# Designing a minibinder for a streptococcal DUF4274 protein

The target is a DUF4274 domain-containing protein from Streptococcus, possibly just one domain of it. Its site is largely helical, mixing aromatic and aliphatic side chains with acidic ones.

Target: MDAKQLKKLSDILRSESNTEAVKKVKSIMTEDELFVLLDNYNWDNGFEVPEAIINHPNCTLPVALLAFYRADGIRYLFEGEDAFANRL

Starting binder, 74 residues with two helices: MSKKRRRRRLRNHLIIYRFAQVLVRNMKKERDELKEEEEGDEEEETEIEVLQEVIDILEEPLEKQYEFLEKELQ

In silico complex, binder last:
């Protein structure tokens, strides 16, 4: 990944708001950029940026799988009602 | 549980449900793309079978989560 790509991803990660970050994600981004952005995303900031990543036209199976894994999707699918009832 | 906390948790479950939907959609897309190749080899046929098996495994719990969410949103 070249310096221009790294700067683009750093700008997204340093965005002051999720609204600003989402706008940047909707720009032209390669599969590799989507993957690296998602891999380095701090989910304490919420789901807005990951949701934008998986809705991007260049989202691929590896990107979608990473998002699902990081969202704790296996627990969600197979523990559904119990996960909802037991989490505060 | 407060109405605000319950609504926030339900929103989060809806979002994660969407991640699961997108995953399955991408698996189906990959499966279909592999099936459309005129020269499928043994490795591609195996990959299609594995993708289909995983899709089948994921769709049942996905349907159950949809039904759970539909009930909770009433």
């Amino acid at each position: 990944m070249d310096a221009k790509q790294l700067k683009k991803l750093s700008d997204i990660l340093r965005s002051e708001s999720n609204t600003e970050a989402v706008k940047k994600v909707k720009s032209i981004m390669t599969e590799d950029e989507l993957f690296v952005l998602l891999d380095n995303y701090n989910w304490d900031n919420g789901f807005e940026v990951p949701e934008a990543i998986i809705n991007h036209p260049n989202c691929t199976l590896p990107v979608a799988l990473l998002a699902f894994y990081r969202a704790d999707g296996i627990r969600y699918l197979f523990e559904g009602e119990d996960a909802f009832a037991n989490r505060l | 549980m407060s109405k605000k906390r319950r609504r926030r948790r339900l929103r989060n479950h809806l979002i994660i449900y969407r991640f699961a939907q997108v995953l399955v959609r991408n698996m189906k897309k990959e499966r279909d793309e592999l099936k459309e190749e005129e020269e499928g080899d043994e490795e591609e046929e195996t990959e299609i079978e594995v993708l289909q098996e995983v899709i089948d495994i994921l769709e049942e719990p996905l349907e159950k989560q949809y039904e759970f969410l539909e009930k909770e949103l009433q």

Structures and binding effects here all come from computation, with no experiment behind them. Each mutant is compared with the working design, the best so far. Swapped residues are the binder's; the residues they touch are the target's.

## Arg9Lys, Ile15Ser, Glu70Lys

Arg9 hydrogen-bonds to the backbone of target Phe84 and Arg87, Ile15 rests on Phe47, and Glu70 has no steady partner. What do these swaps do?

Prediction: Affinity is higher, making this the working design. Lys9 keeps only Phe84, and Lys70 stays free. Ser15 retains Phe47 and hydrogen-bonds to Glu51, a possible source of the gain.

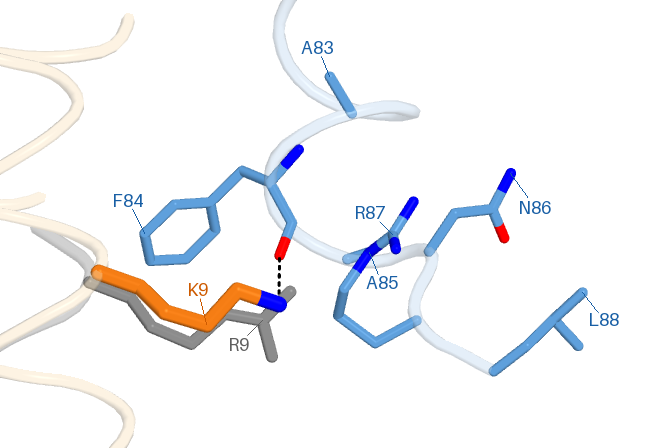
Arg9Lys near target Phe84 and Arg87, with old side chains gray, new ones orange and target residues blue. Throughout, dashed lines are the polar contacts of just the one model drawn; the text follows the consensus of the predictions, so the two can differ.

## Leu23Trp, Asn26Gln, Ile57Trp

Leu23 meets target Ala64, Leu65 and Phe68, Asn26 meets Leu61 and Ala64, and Ile57 grazes Phe78. Does size matter?

Prediction: The swaps are neutral and are dropped. Trp23 keeps the same partners, Gln26 hydrogen-bonds to Cys59's backbone, and Trp57 covers Ile74 and Phe78, all without net gain.

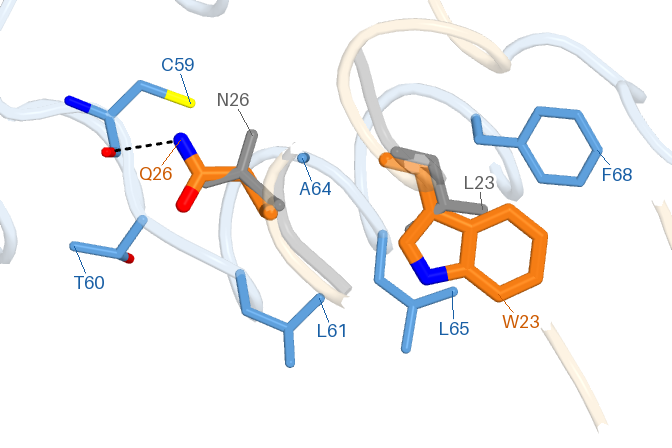
Leu23Trp and Asn26Gln beside target Cys59, Leu61 and Phe68.

## Leu10Met, Asn12Ser, Leu23Tyr

Leu10 touches target Phe84, Asn12 touches Phe47, and Leu23 lies against Ala64, Leu65 and Phe68. How does this trio fare?

Prediction: It is harmless but not kept. Tyr23 adds Leu61, perhaps offsetting looser contact at Met10 and Ser12.

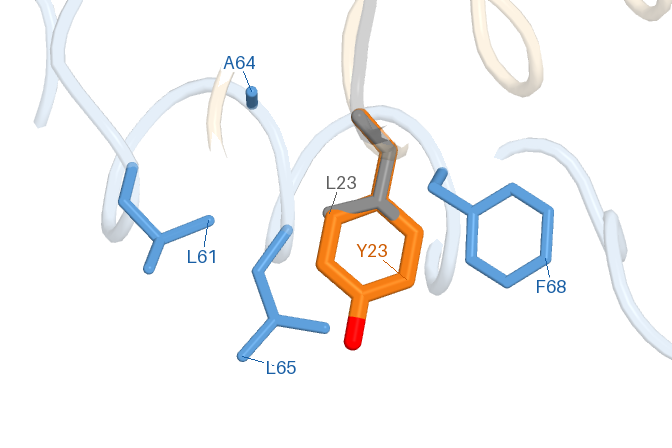
Leu23Tyr against target Leu61, Ala64, Leu65 and Phe68.

## Asn26Gln, Gln65Lys

Asn26 sits by target Leu61 and Ala64, while Gln65, on the second helix, touches Leu77. What do longer side chains bring?

Prediction: The pair is beneficial and joins the working design. Gln26 hydrogen-bonds to the backbone of Cys59, and Lys65 to that of Tyr76. Since Gln26 also appeared in a neutral mutant, lysine is the likelier contributor.

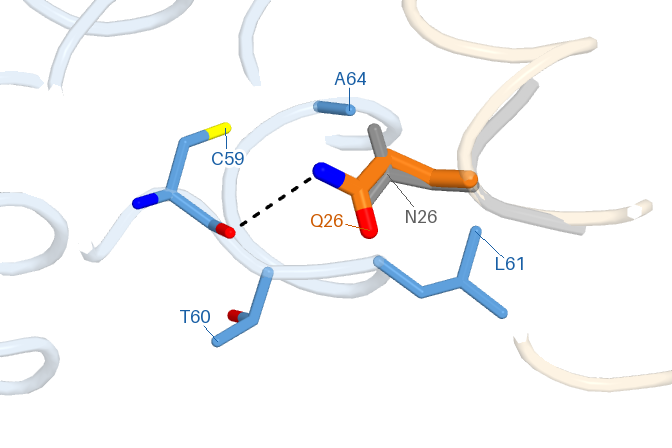
Asn26Gln near target Cys59, Thr60, Leu61 and Ala64.

## His13Leu, Lys65Gln

His13 and Lys65 both hydrogen-bond to target Tyr76. Can leucine and glutamine stand in?

Prediction: Affinity is lower, so both stay as they were. Leu13 contacts Tyr76 and Phe84, while Gln65 only skims the target. The lost hydrogen bonds may be responsible.

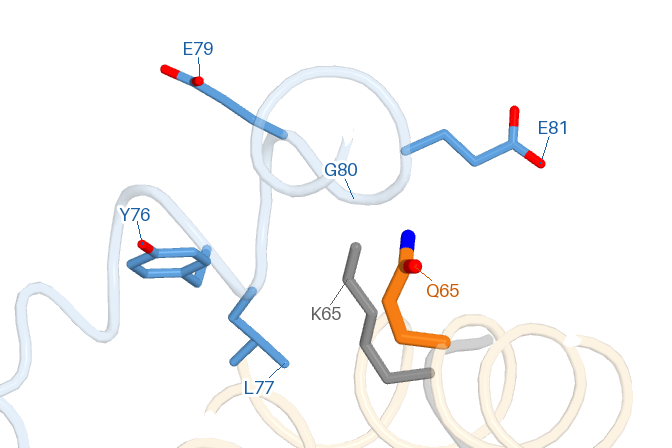
Lys65Gln near target Tyr76, Leu77 and Glu81.

## Gln26Gly, Met27Arg, Glu30Lys

All three old residues border target Leu61, Met27 only lightly, and Gln26 also bonds to Cys59. What do glycine and positive charges do here?

Prediction: They are strongly deleterious and are discarded. No reliable pose emerges, so explanations are speculative: glycine may weaken the helix, and these charges may suit the leucine poorly.

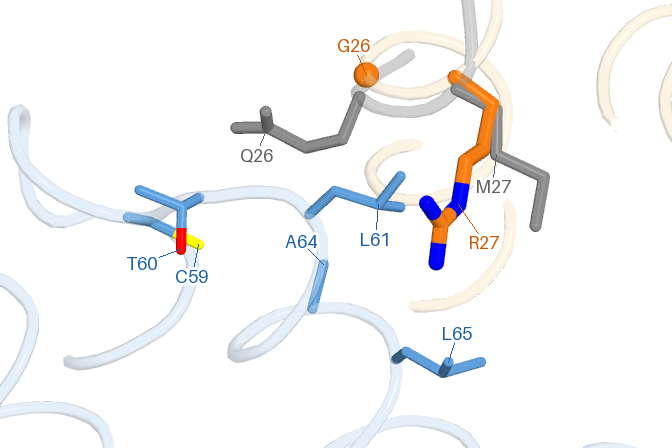
Gln26Gly and Met27Arg laid onto the earlier pose, near target Cys59 and Leu61.

## Ile16Trp, Ala20Ile, Met27Val

Ile16 contacts target Phe47 and Tyr76, Ala20 contacts Phe68 and Leu77, and Met27 brushes Leu61. How does reshaping these hydrophobic residues play out?

Prediction: The mutant is far inferior by the score and is dropped. Trp16 adds Ala71, Ile20 adds Tyr76, and Val27 stays marginal. Binder Tyr17 and Leu58 lose contacts, suggesting that central bulk displaces its neighbors.

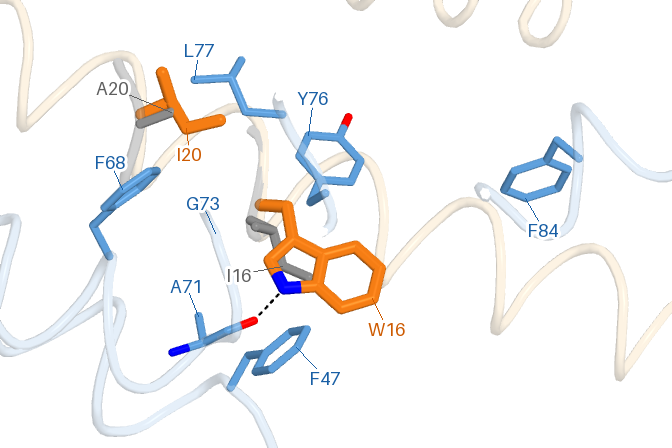
Ile16Trp and Ala20Ile among target Phe47, Phe68, Ala71 and Tyr76.

## Tyr17Arg, Arg18Lys, Leu62Arg

Tyr17 leans on target Tyr76, Arg18 forms a salt bridge with Glu51, and Leu62 grazes Leu77. What does added positive charge do?

Prediction: Affinity is much lower, and the swaps are rejected. Arg17, Lys18 and Arg62 pair with Glu81, Glu51 and Asp82, respectively. However, the binder shifts and Ala20 leaves Leu77; exposed salt bridges probably compensate poorly for the disturbed fit.

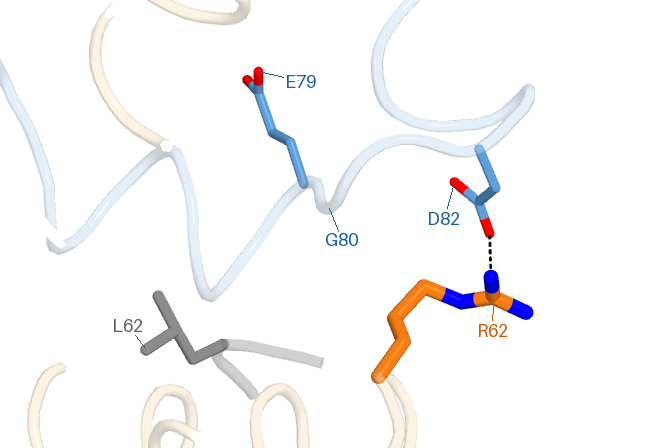
Leu62Arg near target Asp82, with the old binder laid onto the new pose.

## Tyr17Ala, Phe19Gln, Gln26Glu

Tyr17 meets target Tyr76, Phe19 nestles among Trp43, Phe47 and Ile54, and Gln26 bonds to Cys59. How much do these side chains matter?

Prediction: The swaps are very harmful and are abandoned. The binder's placement becomes uncertain. Polar glutamine in a greasy pocket is one suspect, though nothing isolates it.

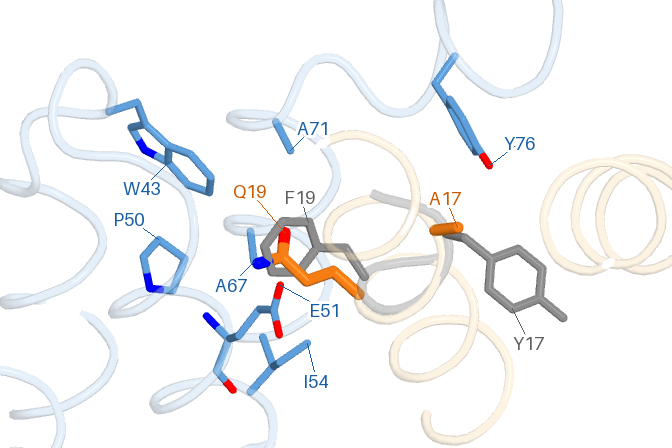
Phe19Gln and Tyr17Ala laid onto the earlier pose, near target Trp43, Ile54 and Tyr76.

## Pro61Gln, Lys65Ile

Pro61 rests on target Leu77 and Phe78, and Lys65 bonds to Tyr76's backbone. What if the polar and nonpolar roles trade places?

Prediction: The trade is deleterious and is not kept. Gln61 loses Leu77. Ile65 touches Tyr76 and Gly80 but cannot supply lysine's hydrogen bond, a plausible cost.

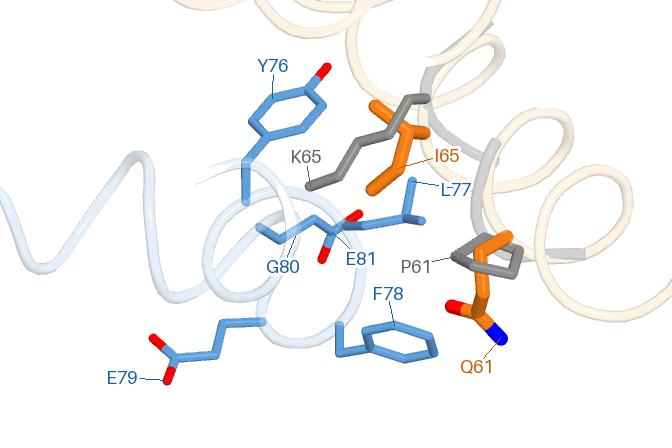
Lys65Ile and Pro61Gln along target Tyr76, Leu77 and Phe78.

## Met27Glu, Pro61Arg, Phe68Tyr

Met27 brushes target Leu61, Pro61 covers Leu77 and Phe78, and binder Phe68 grazes Glu81. What does greater polarity do?

Prediction: Affinity is lower, so the working design stands. Glu27 meets Leu61, Arg61 bonds to Leu77's backbone, and Tyr68 has no steady partner. Charges beside hydrophobic surfaces may cost more than the new bond returns.

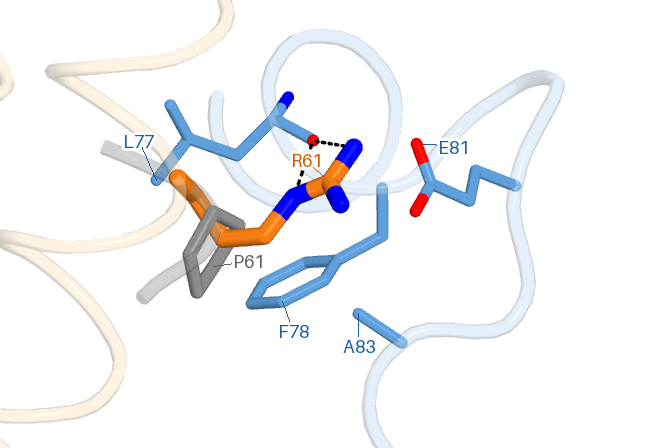
Pro61Arg beside target Leu77 and Phe78.

## Tyr17His, Phe19Ile, Leu58Met

Tyr17 touches target Tyr76, Phe19 occupies the pocket by Trp43, and Leu58 touches Phe78. How do different shapes fit?

Prediction: The swaps are helpful and enter the working design. His17 hydrogen-bonds to Tyr76. Ile19 keeps Trp43, Phe47 and Ile54 while reaching Ala67 and Phe68, and Met58 moves onto Phe68 and Leu77. Better packing around target Phe68 may contribute, though the credit cannot be divided.

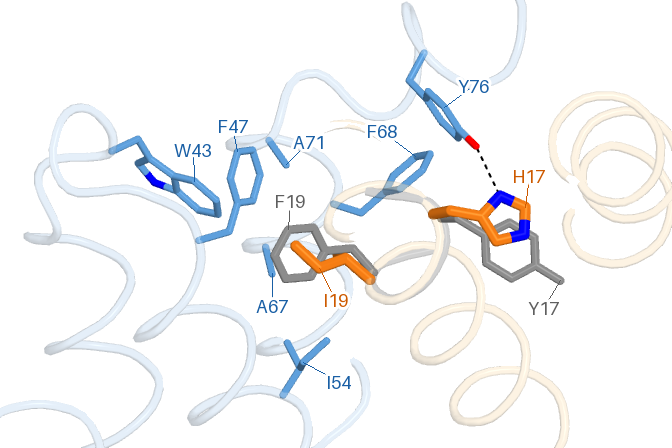
Phe19Ile and Tyr17His among target Trp43, Phe47, Phe68 and Tyr76.

## Glu36Asp, Gln74Asn

Neither Glu36 nor Gln74 steadily touches the target. Does shortening them register?

Prediction: The pair is neutral and is left out. Both replacements remain off the interface, which probably explains it.

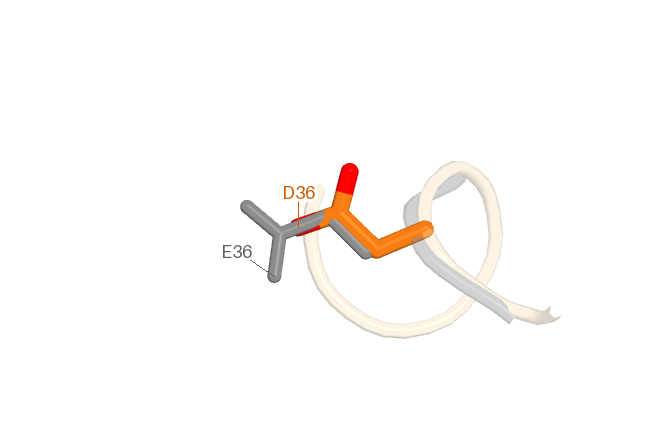
Glu36Asp, with no target residue close enough to draw.

## Arg6Tyr, Asn12Val, His13Gln

Arg6 has no steady partner, Asn12 touches target Phe47, and His13 touches Tyr76 and Phe84. How sensitive is this stretch?

Prediction: Affinity is about the same, and nothing carries forward. Tyr6 stays free, Val12 keeps Phe47, and Gln13 keeps Tyr76, apparently enough here.

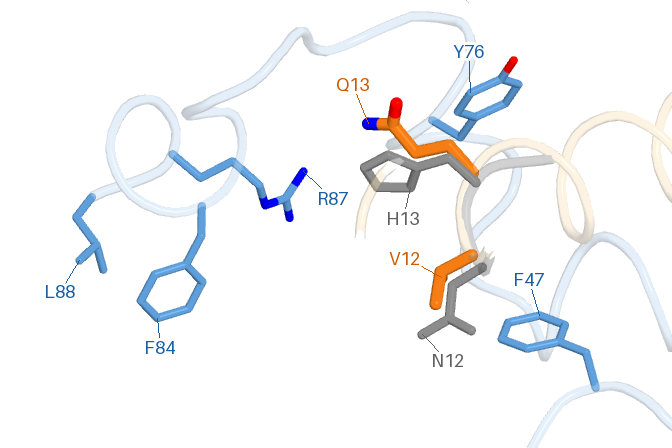
His13Gln and Asn12Val near target Phe47, Tyr76 and Phe84.

## Arg18His, Pro61Ala, Phe68Leu

Arg18 pairs with target Glu51, Pro61 covers Leu77 and Phe78, and binder Phe68 now meets Phe84, Ala85 and Leu88. What happens with smaller residues?

Prediction: The swaps are harmless but not adopted. His18 hydrogen-bonds to Asn55 instead, Ala61 keeps proline's partners, and Leu68 disengages. The salt bridge seems replaceable.

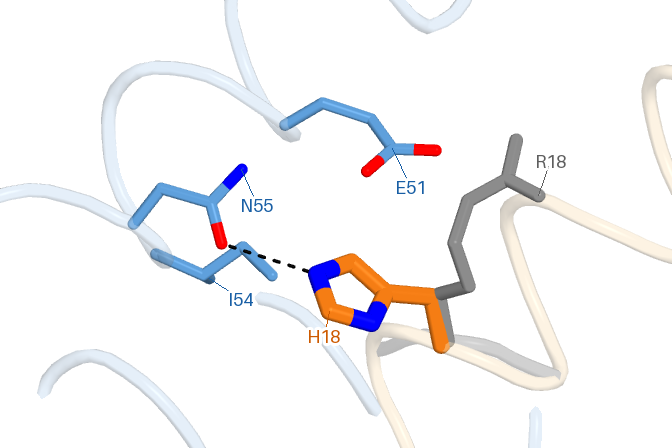
Arg18His near target Glu51, Ile54 and Asn55.

## Lys9Glu, Asn12Val, Val22Ala

Lys9 now only skims target Arg87 and Leu88, Asn12 touches Phe47, and Val22 touches Ile54. Do a charge reversal and small nonpolar residues matter?

Prediction: The mutant ties by the score and is set aside. Glu9 makes no steady contact, while Val12 and Ala22 keep their partners, suggesting undemanding positions.

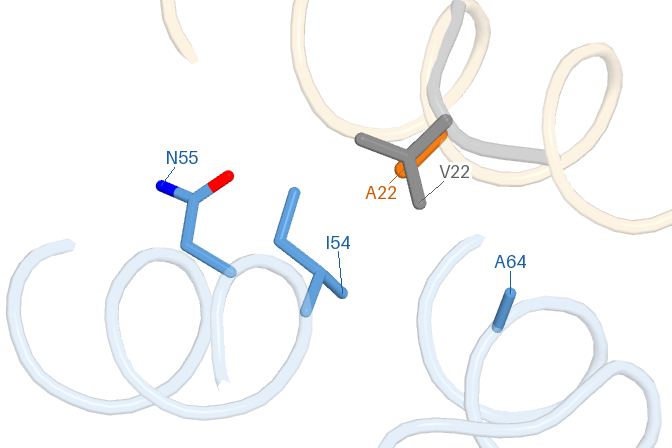
Val22Ala beside target Ile54.

## Leu23Tyr, Gln26Val, Phe68Trp

Leu23 meets target Ala64, Leu65 and Phe68, Gln26 bonds to Cys59, and binder Phe68 lies by Phe84. What do larger rings and a valine change?

Prediction: The effect is neutral, so the working design stays. Tyr23 adds Leu61, and Trp68 meets Glu81 and Phe84. Val26 keeps Leu61 and Ala64 without the Cys59 bond, which therefore looks dispensable.

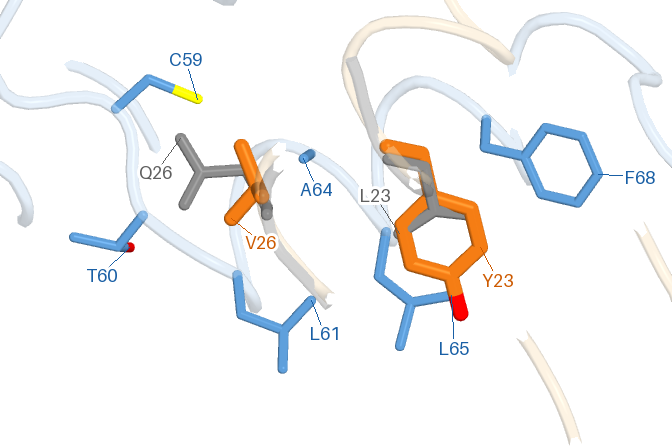
Leu23Tyr and Gln26Val near target Cys59, Leu61 and Phe68.

## Ser15Lys, Met27Trp, Leu69Trp

Ser15 bonds to target Glu51, Met27 brushes Leu61, and Leu69 rests on Tyr76 and Phe84. How is extra bulk received?

Prediction: It is very harmful and is discarded. Lys15 forms a salt bridge with Glu51, Trp27 meets Leu61, and Trp69 hydrogen-bonds to Tyr76. But binder Ile19 loses Phe47 and Lys65 loses a bond to Glu79, hinting at a poorer overall fit.

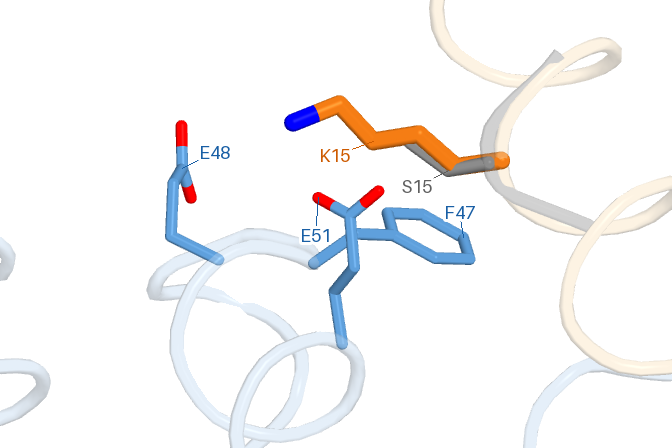
Ser15Lys near target Phe47 and Glu51.

## What the target wants

The best design combines Arg9Lys, Ile15Ser, Tyr17His, Phe19Ile, Asn26Gln, Leu58Met, Gln65Lys and Glu70Lys. Its modelled interface is confident, and its predicted affinity is far higher than the starting binder's.

Final binder: MSKKRRRRKLRNHLSIHRIAQVLVRQMKKERDELKEEEEGDEEEETEIEVLQEVIDIMEEPLEKKYEFLKKELQ

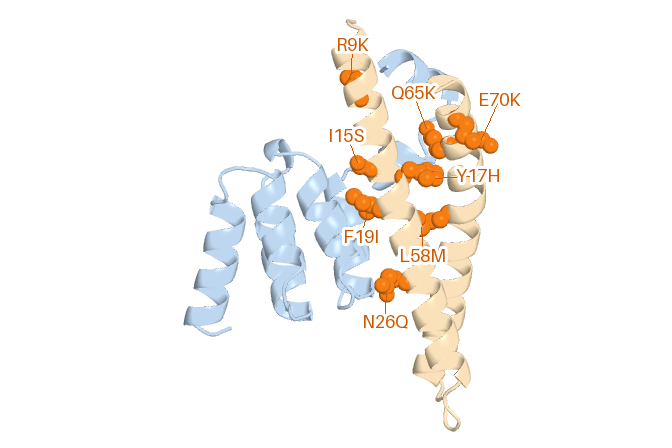
The final complex, target pale blue and binder pale orange, with side chains changed from the start as orange spheres.

Since the swaps came in groups, advice on single positions is inference. The predictions favor a hydrophobic center on the first helix: Ile16, Ile19, small Ala20 and Leu23, against target Trp43, Phe47, Ile54 and Phe68. Position 23 also accepts aromatics. On the second helix, they favor Met58 and a small nonpolar residue at 61, against target Leu77.

Around this center, they favor hydrogen-bond donors: Ser15 for target Glu51, His17 for Tyr76, and Lys65 for the Tyr76 and Glu79 backbone. Binder positions 9, 12, 18, 22 and 68 look more forgiving.

The predictions argue against a polar residue at 19, added bulk at 16 and 20 together, long polar residues at 61, and losing Lys65. Every mutant replacing Met27 also fares worse, though its light contact does not explain why. Extra salt bridges appear to be poor compensation for disturbed packing.